# A nanobody interface on Shewanella single-strand DNA-binding protein

A tryptophan on a β-strand, with acidic residues on either side of it in the sequence, distinguished the nanobody's site on the single-strand DNA-binding protein of Shewanella. All structures and binding effects described here were predicted by computation, and none was measured experimentally.

Target sequence: MYRGTITLEGNIGQAPAITFLEGNERSRGEKRPILKLNVKYDRLVNGPNNEGLIDKGGVWIAVDYWKKDGPALAQLLQKGMRILVIGEPRAEPWENDQGVMEPGFCITAESISILPRRIASITLEEKAPYQPHAAQVPYQDDSSYEPRY

Starting nanobody: QVQLQESGGGLVQAGGSLRLSCAASGRAAILGIMGWFRQAPGKEREFVAAINLFGGETKYVDSVKGRFTISRDNSKNTVYLEMNSLKPEDTAVYYCGASRFPQASITSRRGYRYWGQGTQVTVSS

Here is the predicted structure of the unmutated complex.
Amino acid sequence: MYRGTITLEGNIGQAPAITFLEGNERSRGEKRPILKLNVKYDRLVNGPNNEGLIDKGGVWIAVDYWKKDGPALAQLLQKGMRILVIGEPRAEPWENDQGVMEPGFCITAESISILPRRIASITLEEKAPYQPHAAQVPYQDDSSYEPRY
Amino acid sequence: QVQLQESGGGLVQAGGSLRLSCAASGRAAILGIMGWFRQAPGKEREFVAAINLFGGETKYVDSVKGRFTISRDNSKNTVYLEMNSLKPEDTAVYYCGASRFPQASITSRRGYRYWGQGTQVTVSS
């Protein structure tokens, strides 16, 4: 199946939100969490006369993320982080308070990647150890086990 | 795709309290703003209160500040309007509105794409 996708880089403009879709038979009636992001795509250029960077016109993008790791990702994401979003674009036109139709850019994200800008450190959870059932004779306490994905 | 259903209206004496609810269904998980407007007979629908569904920021029209409180329950896709110290001038049909885009002007009804059918609030003296 062929689908249209878009790749955008931008900054998270508000704290991430988790909201819920009503349950169905596939979820056995349990509500399904959706991660919502509001992402700013900026067009920054040098200003005249060495006045620094100015914004030539940015776009706010509504991002929704429906995968099961959304709540875990929401705990990692923060306002101000720079991210890369890949997903299916949509337009949801709306009329602003001046009577002008705005296109309403949206992405249903297939992936969200954190770009390391302004990140000072990252700590990973330790790997779970693997303990084979048949190997009780050797006393080896330093075995390592990489988690499965 | 989004459906909004108001409830909690009714008749109350001046100085009394009511709690309005607005339940969102359908694709409600994607909403960014929900708000309340009211319309008295012969008047335009006018802004009362709104809440940003991302950060929870609220805004109120001046005439209800300190008396009305908007809140949300994202697990139920529902917003509430707690109305205290009600006055006869609060009598109106109260409408719930919603938009996906939190950058919309939250005080203008034109910033809201989805609307409920309204619930009557009547405040008697």

In the starting model, the nanobody's CDR3 loop lay against this tryptophan, target W94, and its acidic neighbors E92, E95 and D97. It also reached target N38 and W60, while CDR1 and CDR2 met the target around K36. Each mutant was made from and compared with the reference, the best design up to that point, beginning with the starting nanobody.

## CDR3 and the adjoining edge of CDR1

The CDR3 change A104R was predicted to be deleterious. Binder A104 had rested against target W94, whereas the arginine mutant could not be placed on the target with confidence. A methyl group can fit close to an indole ring, and a long, charged side chain probably needed more room than this position offered.

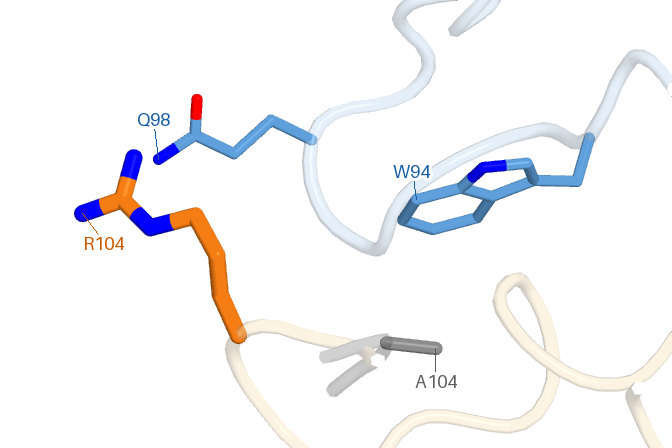
A104R overlaid on the reference pose near target W94 and Q98, with the old side chain in gray, the new one in orange and target residues in blue. These views use one predicted model apiece and draw its polar contacts as dashes; the text follows the consensus of the predictions, so the two can differ.

In CDR1, I30D underperformed in silico. The isoleucine had lain against target D64, and no reliable binding geometry emerged for the mutant. The change exchanged a nonpolar surface for a carboxylate beside another carboxylate, making charge repulsion a plausible cause.

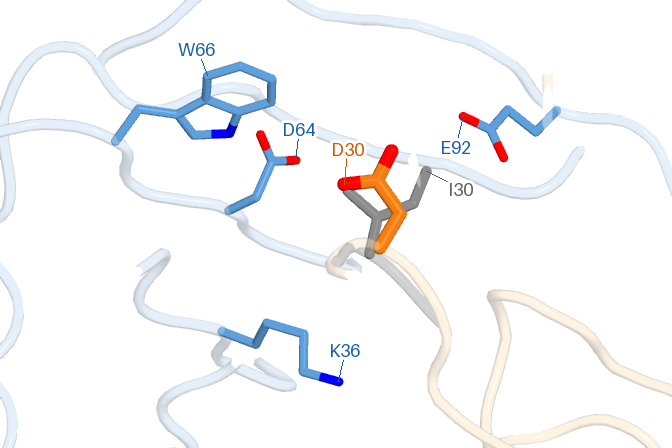
I30D overlaid on the reference pose, with target K36, D64, W66 and E92.

The Q103V mutant was a far poorer predicted binder. In CDR3, Q103 had formed a hydrogen bond with target N38 while lying against W60; with valine there, the complex was poorly defined. Valine is shorter, branches near the backbone and has no polar side-chain group, so it probably could not span these two partners as glutamine had.

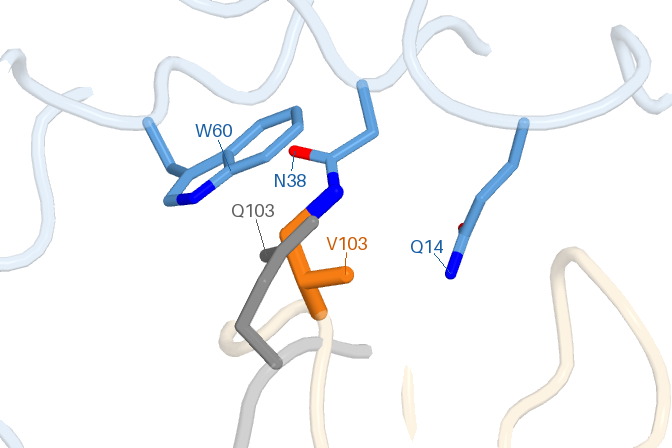
Q103V with target Q14, N38 and W60.

Further along CDR3, S108D was computed to be strongly unfavorable. The serine had only grazed target D97, yet the mutant had no dependable placement. The loss of so marginal a contact seemed a less likely explanation than the arrival of a negative charge near an acidic target loop, or a disturbance of CDR3 itself.

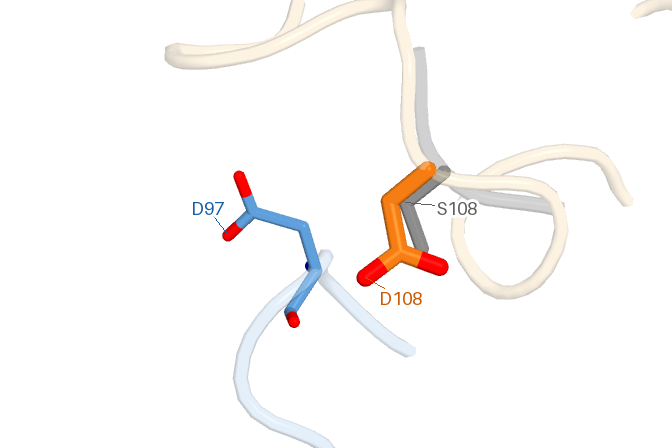
S108D with target D97.

The modelled interface deteriorated with R110E. This CDR3 arginine had made a salt bridge with target E95, and the mutant's position on the target was uncertain. Reversing the charge would be expected to turn that attraction into repulsion.

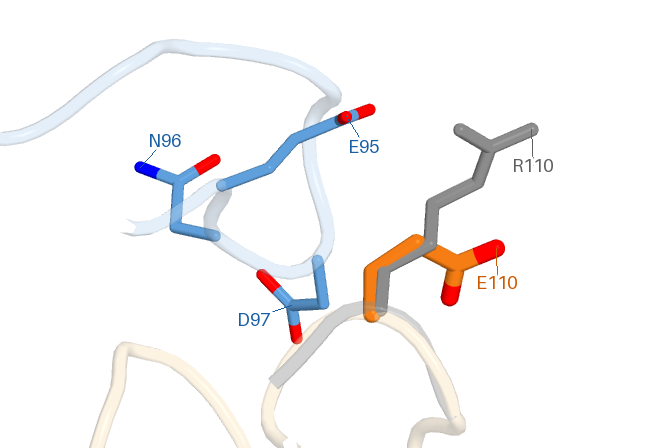
R110E overlaid on the reference pose, with target E95, N96 and D97.

## CDR2 and CDR1 near the target's K36–N38 strand

F54W, in CDR2, gave a poorer predicted binder. The phenyl ring had nestled among target Q14, A17, K36, L37 and N38, but no trustworthy arrangement was found with tryptophan. Because the change preserved aromatic character, the greater size or different shape of the indole was the likelier difficulty.

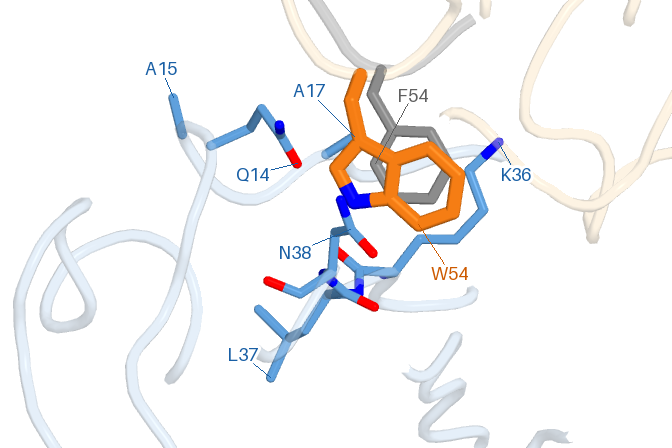
F54W with target Q14, A15, A17, K36, L37 and N38.

The CDR1 change G32W was computed to be unfavorable. Glycine had made no persistent contact with the target, and the mutant could not be oriented reliably, so the contacts offered no explanation. Glycine permits tight spacing and unusual backbone angles, either of which a bulky ring might have disrupted.

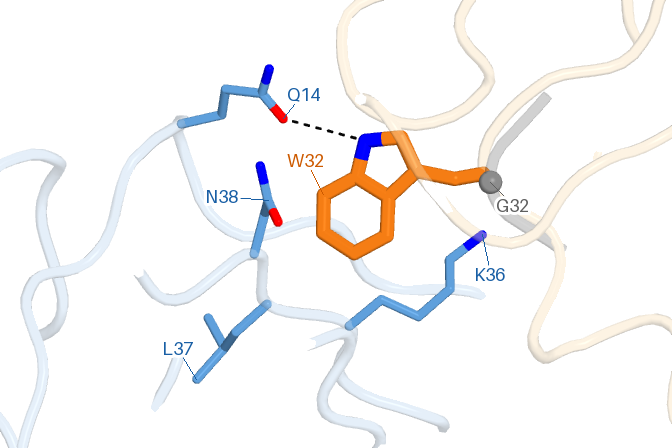
G32W with target Q14, K36, L37 and N38.

## CDR3 along the target's W94–D97 segment

S108V underperformed the reference in silico. The serine's glancing contact with target D97 gave way to an ill-defined complex. Since valine is uncharged, repulsion could not account for both results at this position. The loop may have depended on a small hydroxyl-bearing residue, with negative charge adding to the larger penalty seen for aspartate.

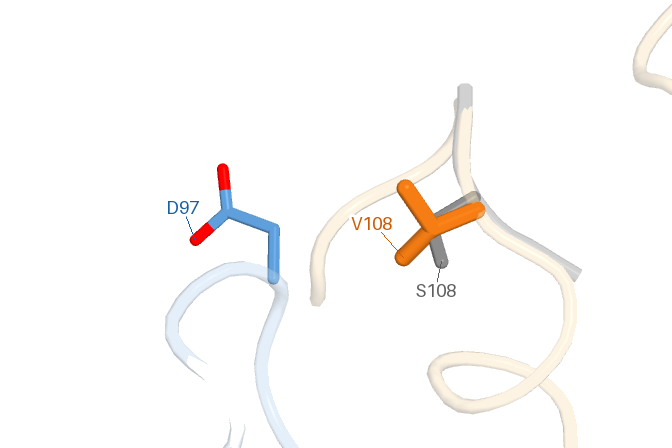
S108V with target D97.

A104N was predicted to be deleterious, leaving the starting nanobody as the reference. Where alanine had touched target W94, no contacts could be assigned securely to asparagine. Arginine and asparagine differ in charge and length, but both are larger and more polar than alanine, which suggested a preference for a small nonpolar group against this ring.

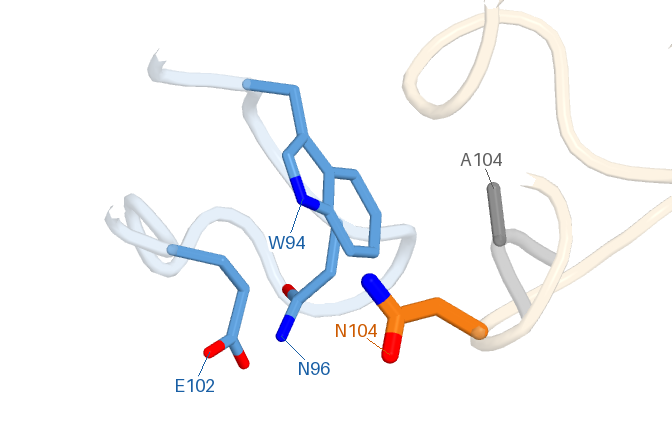
A104N overlaid on the reference pose, with target W94, N96 and E102.

At the next position, S105R was predicted to be beneficial and became the reference. Serine had simply rested against target D97. Arginine kept that contact and added both a salt bridge and a backbone-to-backbone hydrogen bond with target E95. Elsewhere, binder F101 gained contact with target W60, and binder Q103 formed a main-chain hydrogen bond with target D97. A long, positive side chain suited this acidic segment, and the new backbone bonds suggested that the loop had also settled into closer register with it.

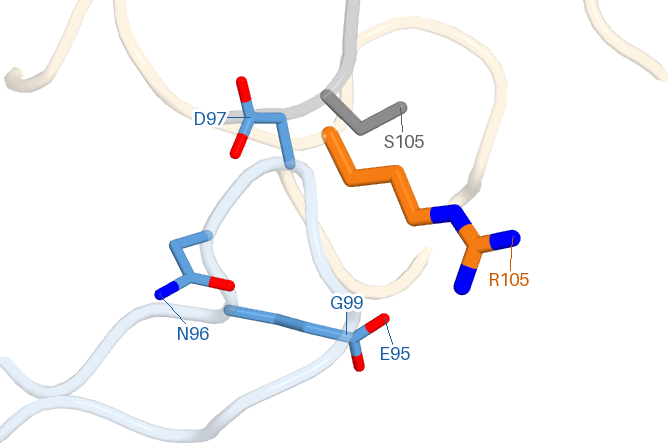
S105R with target E95, N96, D97 and G99.

On the S105R background, F101Y caused the modelled interface to deteriorate sharply. Binder F101 had sat among target W60, A62, W94, G104 and C106, whereas the tyrosine mutant lacked a convincing bound arrangement. Tyrosine differs only by a hydroxyl at the ring tip. In this largely nonpolar pocket, that group may have found neither space nor a hydrogen-bonding partner to replace water.

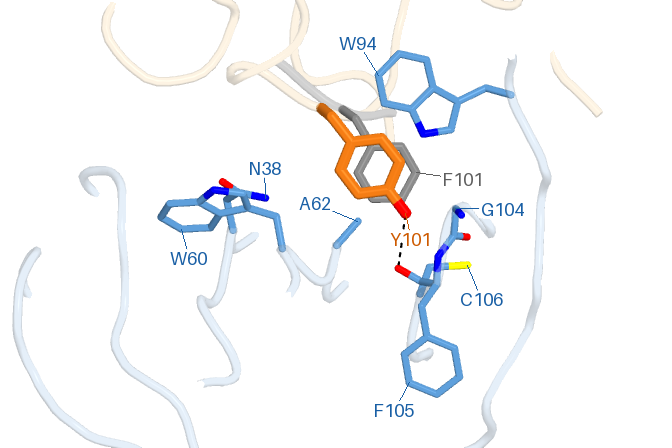
F101Y with target residues including W60, A62, W94, G104 and C106.

## The ends of CDR3 around target E92

R113N was computed to be unfavorable. In the S105R reference, binder R113 lay against target E92; asparagine instead formed a hydrogen bond with the backbone of target P93. Contacts also appeared between binder F54 and target A17, binder R105 and target E95, and binder R110 and target M101. These additions apparently did not make up for removing a long, positive side chain from beside E92, an example of new contacts accompanying a poorer prediction.

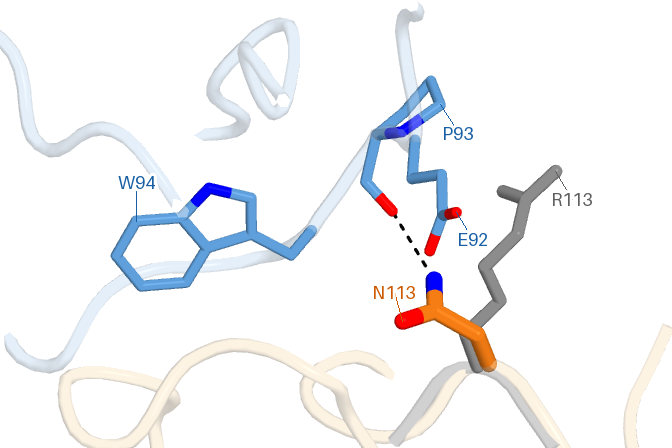
R113N with target E92, P93 and W94.

R113E, at the same position, underperformed by a wide margin in silico. Arginine had contacted target E92, and with glutamate the binding mode was unresolved. The two mutants fitted an electrostatic interpretation, in which removing the positive charge was costly and reversing it was costlier still. R113 was retained.

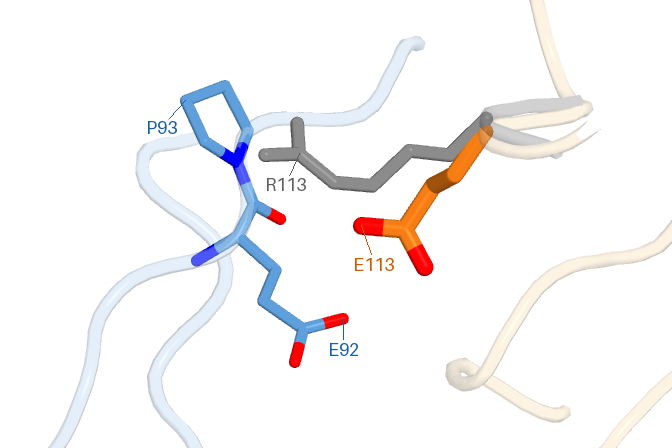
R113E overlaid on the reference pose, with target E92 and P93.

The R100L mutant outperformed the reference in silico, and the change was carried forward with S105R. Binder R100 had contacted target A62, E92 and C106 and formed salt bridges with D64 and E92, but it had also been close to the like charge of target R90. Leucine kept only the packing against E92. Meanwhile, binder R113 gained a salt bridge with E92, and binder F101 lost its contact with target C106.

Giving up these salt bridges may have paid off because leucine avoided repulsion from R90 and left E92 free to pair with R113. Leucine is also cheaper to remove from water than arginine. This one mutant could not distinguish among those explanations.

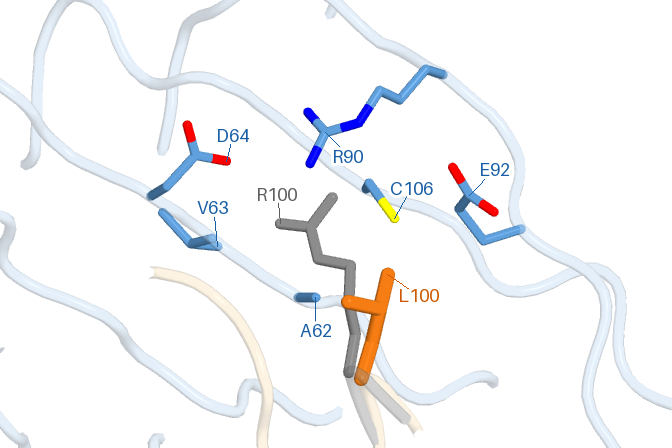
R100L with target A62, V63, D64, R90, E92 and C106.

## CDR1 and the neighboring framework

L31A, added to the double mutant, yielded a better predicted binder and was kept. Leucine and alanine made the same backbone hydrogen bond to target K36, an interaction that did not require the larger side chain. The differences lay elsewhere. Binder A29 shifted from target I34 to L21, and binder F54 gained contact with target A17. Framework residue N77 came to rest against target T19 but lost a hydrogen bond to the backbone of F20. Binder R27 also lost a salt bridge that it had made with target D64 in the preceding reference. The smaller side chain may have let CDR1 settle differently, although this mixture of gains and losses did not clearly explain the result.

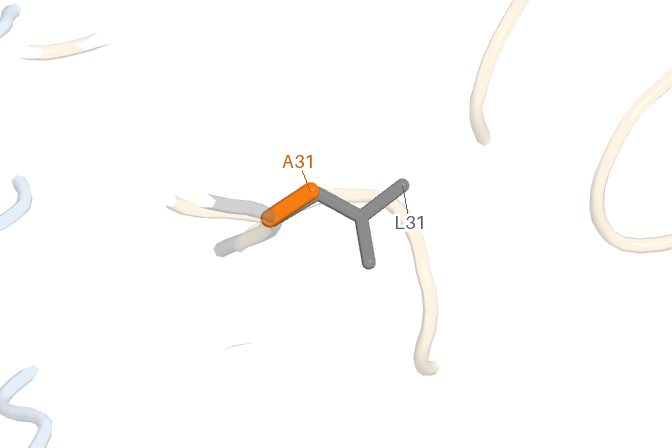
L31A, with no target residue close enough to be drawn.

## The interface as a whole

The best design overall combined L31A, R100L and S105R. It was a far better predicted binder than the starting nanobody, and its interface was modelled with confidence.

Final nanobody: QVQLQESGGGLVQAGGSLRLSCAASGRAAIAGIMGWFRQAPGKEREFVAAINLFGGETKYVDSVKGRFTISRDNSKNTVYLEMNSLKPEDTAVYYCGASLFPQARITSRRGYRYWGQGTQVTVSS

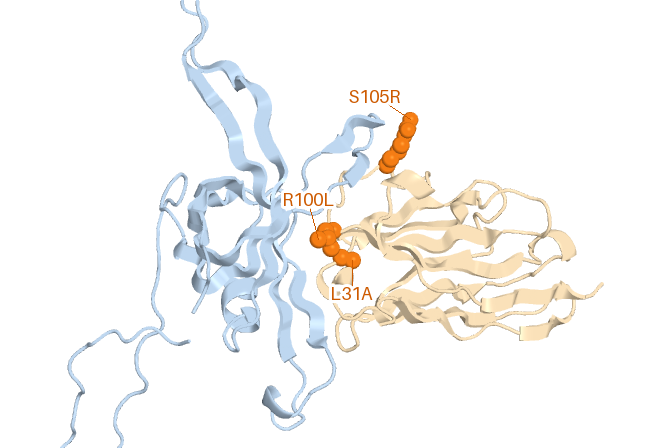
The final complex, with the target in pale blue, the binder in pale orange and the side chains changed by L31A, R100L and S105R as orange spheres.

The predictions favored a closely fitted, largely nonpolar center. Phenylalanine suited binder position 101, among target W60, A62 and W94, and position 54, against the target's K36–N38 strand. Alanine was preferred at 104 beside target W94, and glutamine at 103, where it linked target N38 and W60. In CDR1, the preferred residues were isoleucine at 30, alanine at 31 and glycine at 32.

Along the acidic edge, the predictions favored arginines at binder positions 105 and 110 facing target E95, and at 113 facing E92, but leucine over arginine at 100, near target R90. They disfavored acidic side chains at binder positions 30, 108, 110 and 113, valine in place of Q103 or S108, and the larger side chains tried at 32, 54, 101 and 104, even when the addition was a single hydroxyl.